# Fitting an antibody to a bacterial GntR family regulator

The surface this antibody Fv covers belongs to a bacterial GntR family transcriptional regulator. It is mostly helical, with glutamates, an arginine and a lysine set among nonpolar side chains, and it takes in a loop bearing an asparagine and a phenylalanine.

Target sequence: MDQYTEAHVFVAAIRILENQRKRPPTIEETCEMISISLEAGYALCRKLKEKGIVRTVEGNFGVKLFVEDHLRIEELPRGEKKNDLAQELAEFQKKQQNKNKKVEAIQEELARKRHAKFAEIEAKLKKELLKK

Starting design: VH: EVQLQESGPSLVKPSQTLSLTCSVTGDSITSGSWSWIRKFPGNKLEYMGYISSFGKTYYHPSLKSRISITRDTSKNQHYLQLSSVTTEDTATYYCANFLGRYWGEGTLVTVSA VL: DIVLTQSPATLSVTPGDSVSLSCRASQSVEDFVHWYQQKSHESPRLLIKYASTLASGIPSRFSGSGSGTDFTLSINSVETEDFGMYFCQQQLFSPKTFGGGTKLEIK

Here is the predicted structure of the unmutated complex.
Amino acid sequence: MDQYTEAHVFVAAIRILENQRKRPPTIEETCEMISISLEAGYALCRKLKEKGIVRTVEGNFGVKLFVEDHLRIEELPRGEKKNDLAQELAEFQKKQQNKNKKVEAIQEELARKRHAKFAEIEAKLKKELLKK
Amino acid sequence: EVQLQESGPSLVKPSQTLSLTCSVTGDSITSGSWSWIRKFPGNKLEYMGYISSFGKTYYHPSLKSRISITRDTSKNQHYLQLSSVTTEDTATYYCANFLGRYWGEGTLVTVSA
Amino acid sequence: DIVLTQSPATLSVTPGDSVSLSCRASQSVEDFVHWYQQKSHESPRLLIKYASTLASGIPSRFSGSGSGTDFTLSINSVETEDFGMYFCQQQLFSPKTFGGGTKLEIK
Repeated sequence: MDQYTEAHVFVAAIRILENQRKRPPTIEETCEMISISLEAGYALCRKLKEKGIVRTVEGNFGVKLFVEDHLRIEELPRGEKKNDLAQELAEFQKKQQNKNKKVEAIQEELARKRHAKFAEIEAKLKKELLKK
Repeated sequence: EVQLQESGPSLVKPSQTLSLTCSVTGDSITSGSWSWIRKFPGNKLEYMGYISSFGKTYYHPSLKSRISITRDTSKNQHYLQLSSVTTEDTATYYCANFLGRYWGEGTLVTVSA
Repeated sequence: DIVLTQSPATLSVTPGDSVSLSCRASQSVEDFVHWYQQKSHESPRLLIKYASTLASGIPSRFSGSGSGTDFTLSINSVETEDFGMYFCQQQLFSPKTFGGGTKLEIK
């Protein structure tokens, strides 16, 4: 799991736990939720704190976690390994583009029909004006 | 204000179980993780293991067949049990919080016939 | 297990001297090294966390540096209360491990 994905998972756990418990979660609770060791959790937390992504408040025996700025996750390295997620995102984006092209084609056809109808009306009006 | 204190017998016979208590005062142990560390004659320190706030334990691989770390939140205490001791288990035993900021005073346990 | 090798084993100095103590890890532990002081008949006392961060209440004459495999604890102008044992500990990999210690003693 690359640093980008790890950070998002950690932040997601904080947000979920805070919502469920109605208080900031501890690092122990967060590690339990995402199934990492407490050593790994402290290491990750320190890295994310240095990057300004999370903030901590230390108590006598433990650490409470807050999300500081999740947008800074975009600054983390991604993809030590290429993976299937990138392929899935590319395929999703292709499907969305194809949908947009279909919508654009429909809109163009409707615009052509309106133009043809206005031209027909214009021709009829012009024809009537010449009788006169 | 936060204080940790080890207690238990100072002399244990070989093959018996060493049992120690860490009493914590000054705050609740319910939101933290708790460690046991021992110091052998000759100043070698060994991290024995810890118990998390959810009761999950981690033990040094060399000890995992003999060690048990537990806690009782109503008494604000955590405990070490080490079974089948030998003279090589003679050491000063410390309790500490997981991060190592708070340590007990230590208690010398001698394993001798 | 990650082995931490401390050197020298004993360092004899006069109060006022400045000293550096070495800790070398058998593989990278990034900056997840703590330093402890232990005087005779006392518990370990946390001095430095995460290689370079001074722990609460520790005099500024103590400092730490390093990352990866090589770490240094420095004491600027040793005072008489500084004599005792110094241990490094890595906290990145399980099991956590300690170095063998450096004894700082009066010359």

All structures and outcomes here come from computation, and none has been measured in the laboratory. H: and L: mark the antibody's heavy and light chains, target residues carry no prefix, and numbering runs sequentially along each chain. Each mutant is made from, and compared with, the best design so far.

## 1. H:R101K

What happens when lysine replaces this CDR-H3 arginine?

H:R101K is predicted to bind about as well and is not kept. The arginine only grazes E58, and the lysine has no steady partner on the target, so there seems to be little at stake.

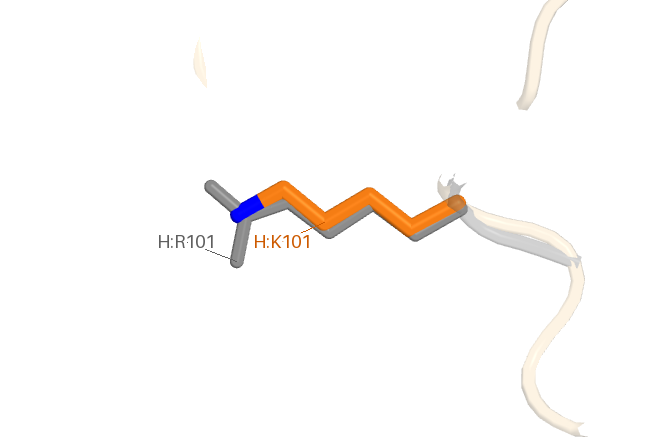
H:R101K is shown with the old binder laid onto the new pose, the old side chain gray and the new one orange; target residues, blue in close-ups, are too distant to appear. In every panel, a dashed line is a polar contact in that particular model; the discussion ignores those that don't recur across predictions.

## 2. H:S31A

How does removing a serine hydroxyl in CDR-H1 affect the design?

With H:S31A, predicted affinity hardly moves, so serine stays. It brushes F61 and G62 in the target loop, whereas alanine rests against F61. A methyl group suits an aromatic neighbour, but apparently adds little here.

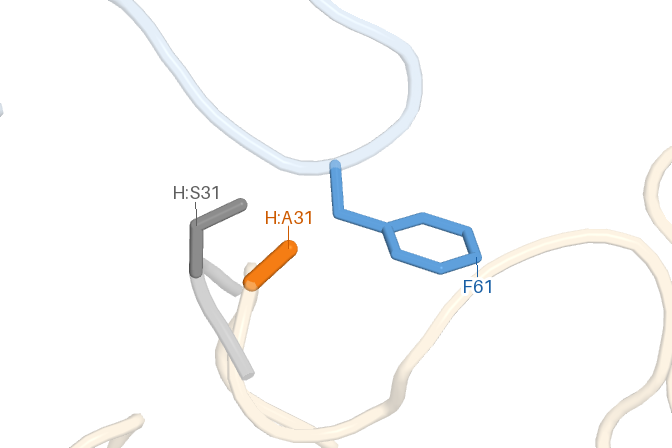
H:S31A is shown with target residue F61.

## 3. H:S33K

What does a lysine do at this CDR-H1 position near E28?

H:S33K is predicted to bind far worse and is discarded. Serine hydrogen-bonds to E28, while the mutant cannot be placed reliably on the target. Lysine's charge complements glutamate, so its length is the likelier problem.

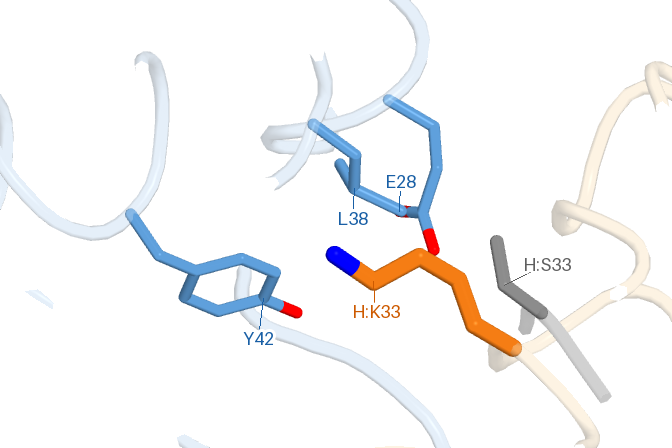
H:S33K is laid onto the earlier design's pose, with target residues E28, L38 and Y42.

## 4. H:Y102S

What follows from shrinking this CDR-H3 tyrosine to serine?

Predicted affinity is lower for H:Y102S, and tyrosine is retained. It lies against N60 and F61 and hydrogen-bonds to N60; the mutant's pose is uncertain. Serine still has a hydroxyl, but probably lacks the reach and surface to hold the loop.

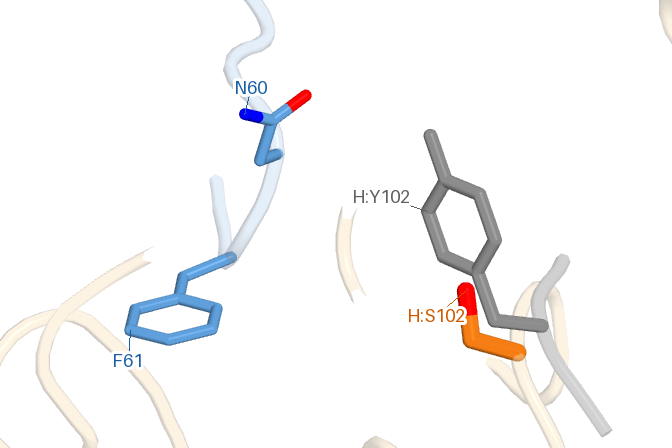
H:Y102S appears with target residues N60 and F61.

## 5. H:Q91V

How does valine compare with glutamine at this CDR-L3 position?

L:Q91V is predicted to boost binding and is carried forward. Both side chains merely skim E39. The pose shifts, with H:V24 losing its packing against F61 and H:D27 its packing against N60. These contacts do not explain the gain.

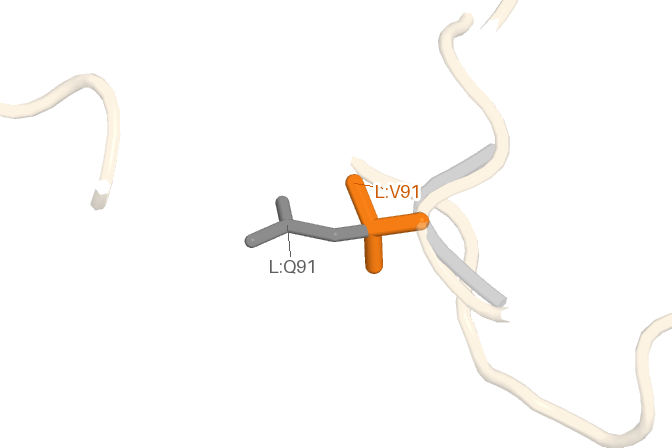
L:Q91V is shown with no target residue near enough to draw.

## 6. L:L92H

What if the neighbouring CDR-L3 leucine becomes histidine?

L:L92H is predicted to bind worse and is dropped. Leucine lightly touches E39 and A43, while the more polar histidine makes no lasting contact and the pose moves. Such faint contacts leave the cause unclear.

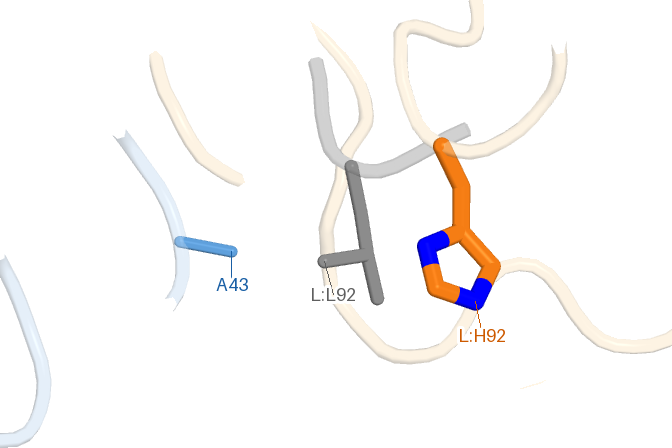
L:L92H is drawn with target residue A43.

## 7. L:D31Y

What comes of exchanging a charged CDR-L1 aspartate for tyrosine?

L:D31Y is predicted to bind far better, and it joins L:Q91V in the best design so far. Aspartate forms a salt bridge with R46 but sits close to the like charge of E50. Tyrosine packs against both and hydrogen-bonds to E50, plausibly turning a repulsion into an attraction.

The pose also shifts. H:S31 gains a backbone-to-backbone hydrogen bond with G62, L:F32 reaches K47 and L:T53 hydrogen-bonds to R46, while H:Y50 loses a hydrogen bond to E39. The benefit may therefore be spread across the interface.

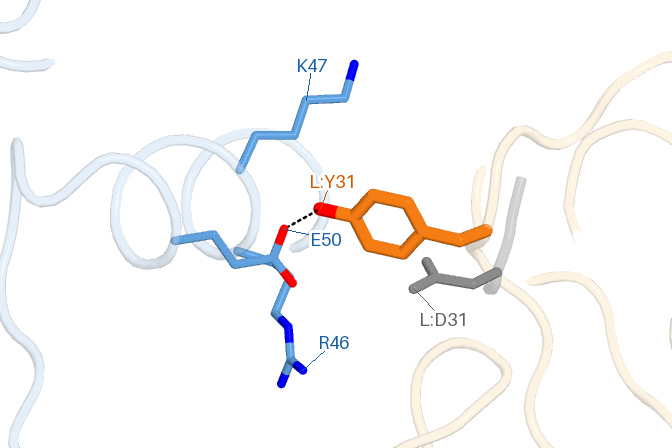
L:D31Y is shown with target residues R46, K47 and E50.

## 8. H:G26S

How does the design respond when this CDR-H1 glycine acquires a side chain?

H:G26S is predicted to diminish binding, so glycine remains. Either residue makes only glancing contact with N60, but the mutant loses the backbone bond between H:S31 and G62. Glycine may permit a loop shape that serine disfavors.

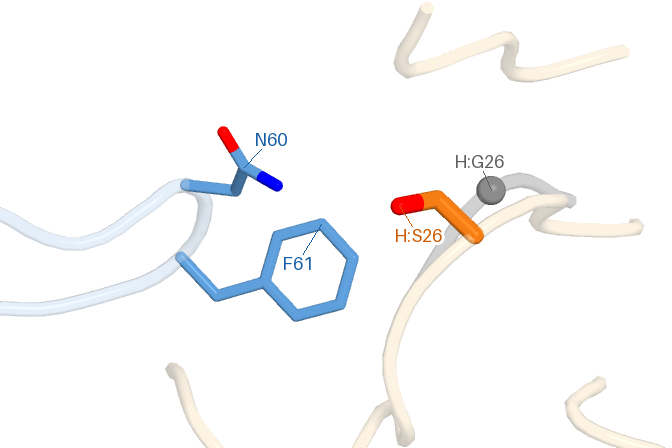
H:G26S appears with target residues N60 and F61.

## 9. H:L99Y

What is the effect of facing the target's Y42 with a tyrosine from CDR-H3?

Predicted affinity is far lower with H:L99Y, which is set aside. Leucine and tyrosine both lie against Y42, but the bond from H:S31 to G62 disappears. The larger ring may disturb how the nearby target loop is seated.

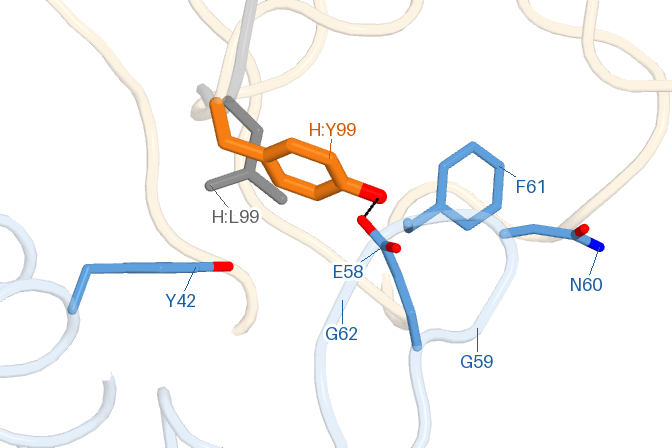
H:L99Y is drawn with target residues Y42 and E58 through G62.

## 10. L:F32V

How does valine fare in place of this CDR-L1 phenylalanine?

L:F32V is predicted to bind far worse and is not adopted. Phenylalanine spreads over A43, R46 and K47, whereas no dependable pose emerges with valine. A short, branched side chain probably cannot cover that stretch of helix.

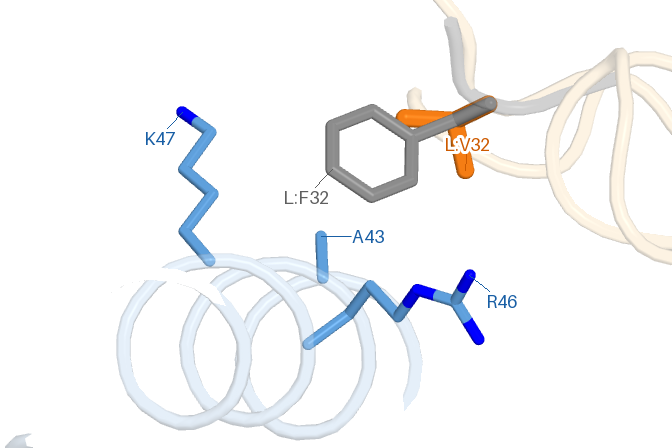
L:F32V is laid onto the earlier design's pose, with target residues A43, R46 and K47.

## 11. H:D27L

What happens if the CDR-H1 aspartate beside the target loop becomes leucine?

For H:D27L, predicted affinity is lower, and aspartate stays. Aspartate hydrogen-bonds to N60 and rests against N60 and F61; leucine keeps only the packing with N60. A bulky nonpolar group may be a poor neighbour for that polar residue.

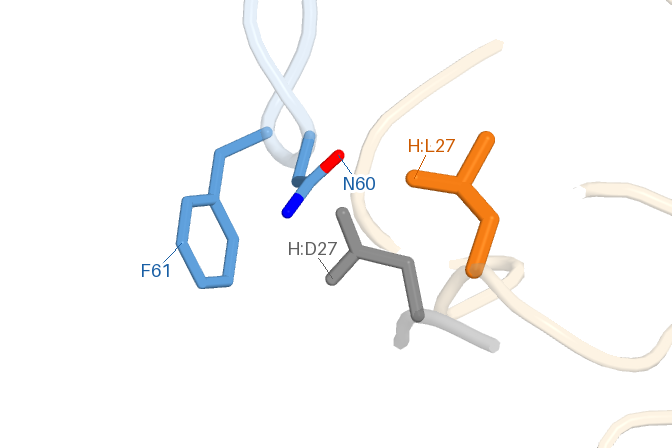
H:D27L is shown with target residues N60 and F61.

## 12. H:F98W

What does a larger aromatic group do at this CDR-H3 position?

H:F98W is predicted to diminish binding sharply and is rejected. Tryptophan meets L38, E39 and Y42 just as phenylalanine does, but the pose shifts and H:S31 loses its bond to G62. This suggests a space that phenylalanine already fills.

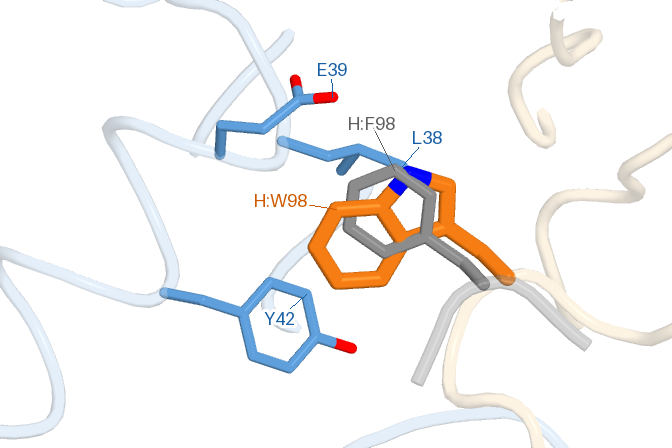
H:F98W appears with target residues L38, E39 and Y42.

## 13. L:F32E

What results from placing a CDR-L1 glutamate beside R46?

L:F32E is predicted to bind far worse, so phenylalanine is kept. Glutamate still touches A43 and forms a salt bridge with R46, but gives up the ring's packing against R46 and K47. L:Y31 also loses its packing with R46 and its hydrogen bond to E50, and L:T53 its bond to R46. As with valine, losing the ring seems decisive.

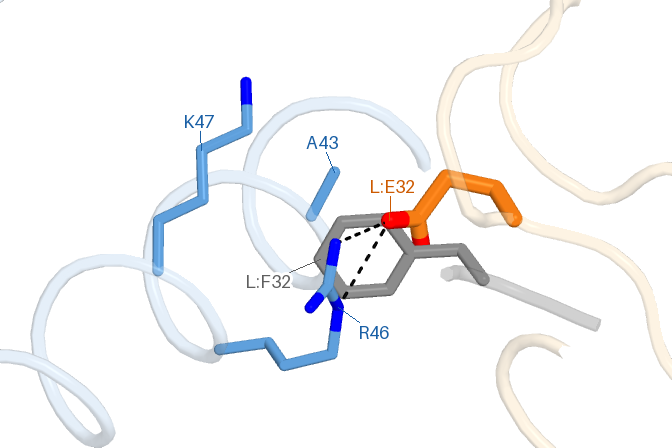
L:F32E is drawn with target residues A43, R46 and K47.

## 14. H:S53Q

How does a longer polar side chain perform in CDR-H2?

Predicted affinity is lower with H:S53Q, and serine is retained. Glutamine preserves serine's packing against E28 and adds a hydrogen bond to T26, yet the bond between H:S31 and G62 is lost. The local gain may come at the expense of fit elsewhere.

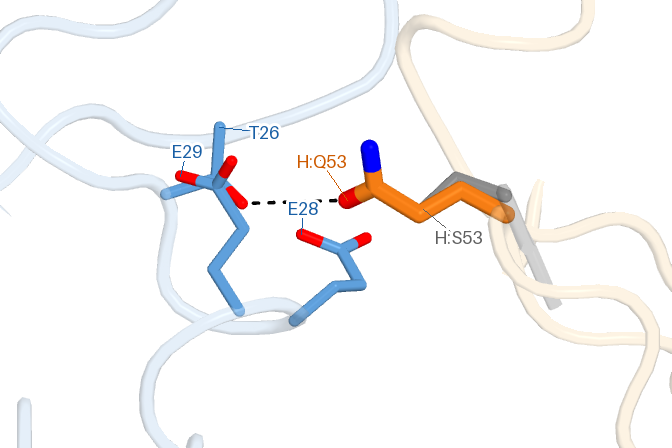
H:S53Q is shown with target residues T26, E28 and E29.

## 15. H:D27G

What if the CDR-H1 aspartate loses its side chain altogether?

H:D27G leaves predicted affinity about the same and is not carried forward. Glycine gives up the hydrogen bond to N60 and the packing against the loop, only brushing F61. Those contacts thus seem dispensable, which points to leucine's own bulk or chemistry as the trouble in H:D27L.

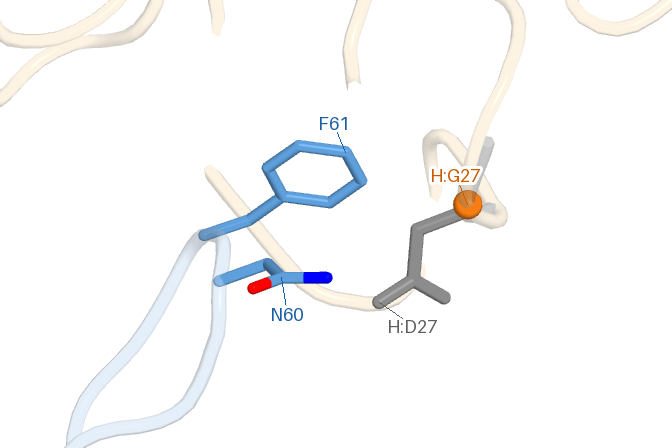
H:D27G appears with target residues N60 and F61.

## 16. H:F54L

How does leucine compare with phenylalanine where CDR-H2 meets the target's glutamates?

H:F54L is predicted to bind better and is kept. Phenylalanine at this stage lies against E28 and E29, and leucine contacts E32 as well. A smaller, more flexible side chain may settle more easily along their carbon stems, without presenting an electron-rich ring to negative charges.

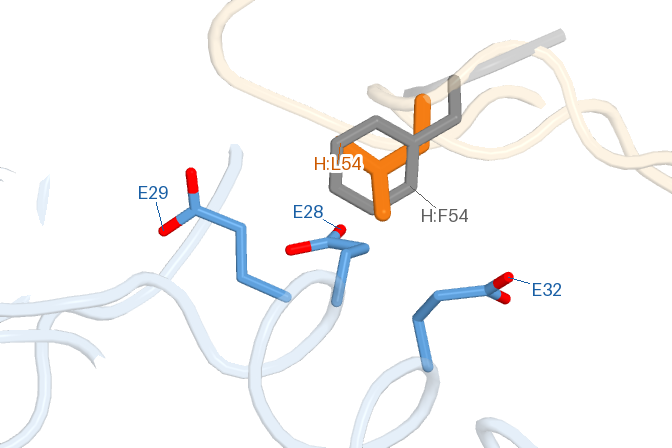
H:F54L is drawn with target residues E28, E29 and E32.

## 17. H:L54I

What does moving the branch point of that leucine do?

H:L54I is predicted to bind about equally well, so leucine stays. Isoleucine keeps the packing against E32 but not against E28 or E29. A medium-sized aliphatic side chain may matter more here than the exact contacts.

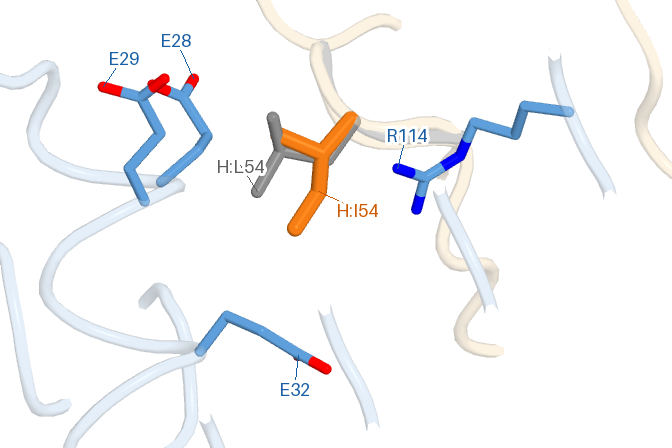
H:L54I is shown with the old binder laid onto the new pose, alongside target residues E28, E29, E32 and R114.

## The resulting design

The best design overall carries L:Q91V/L:D31Y/H:F54L and is predicted to bind far better than the starting antibody.

Final design: VH: EVQLQESGPSLVKPSQTLSLTCSVTGDSITSGSWSWIRKFPGNKLEYMGYISSLGKTYYHPSLKSRISITRDTSKNQHYLQLSSVTTEDTATYYCANFLGRYWGEGTLVTVSA VL: DIVLTQSPATLSVTPGDSVSLSCRASQSVEYFVHWYQQKSHESPRLLIKYASTLASGIPSRFSGSGSGTDFTLSINSVETEDFGMYFCQQVLFSPKTFGGGTKLEIK

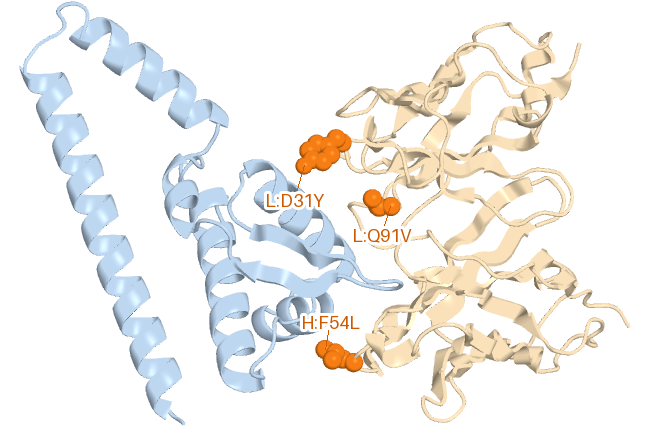
The final complex shows the target in pale blue and the binder in pale orange, with side chains that differ from the start as orange spheres.

## What this target wants from a binder

Along the helix from A43 to E50, the predictions favor aromatic side chains: phenylalanine at L:32 and tyrosine at L:31. Acidic residues do far less well at either position, even with a salt bridge to R46.

Around L38, E39 and Y42, they favor H:F98 and H:L99 over larger replacements. Near E28, E29 and E32, they favor small serines at H:33 and H:53, with leucine or isoleucine at H:54. The loop at N60 and F61 appears to want the ring of H:Y102 and a glycine at H:26, while H:27 accepts aspartate or glycine more readily than leucine. In CDR-L3, valine at L:91 and leucine at L:92 are preferred for reasons the contacts leave open.

The predictions argue against removing the rings at L:32 and H:102, and against adding bulk where a smaller residue already fits. Several such enlargements cost the backbone bond between H:S31 and G62, so any new contact is best weighed against what the rest of the interface gives up.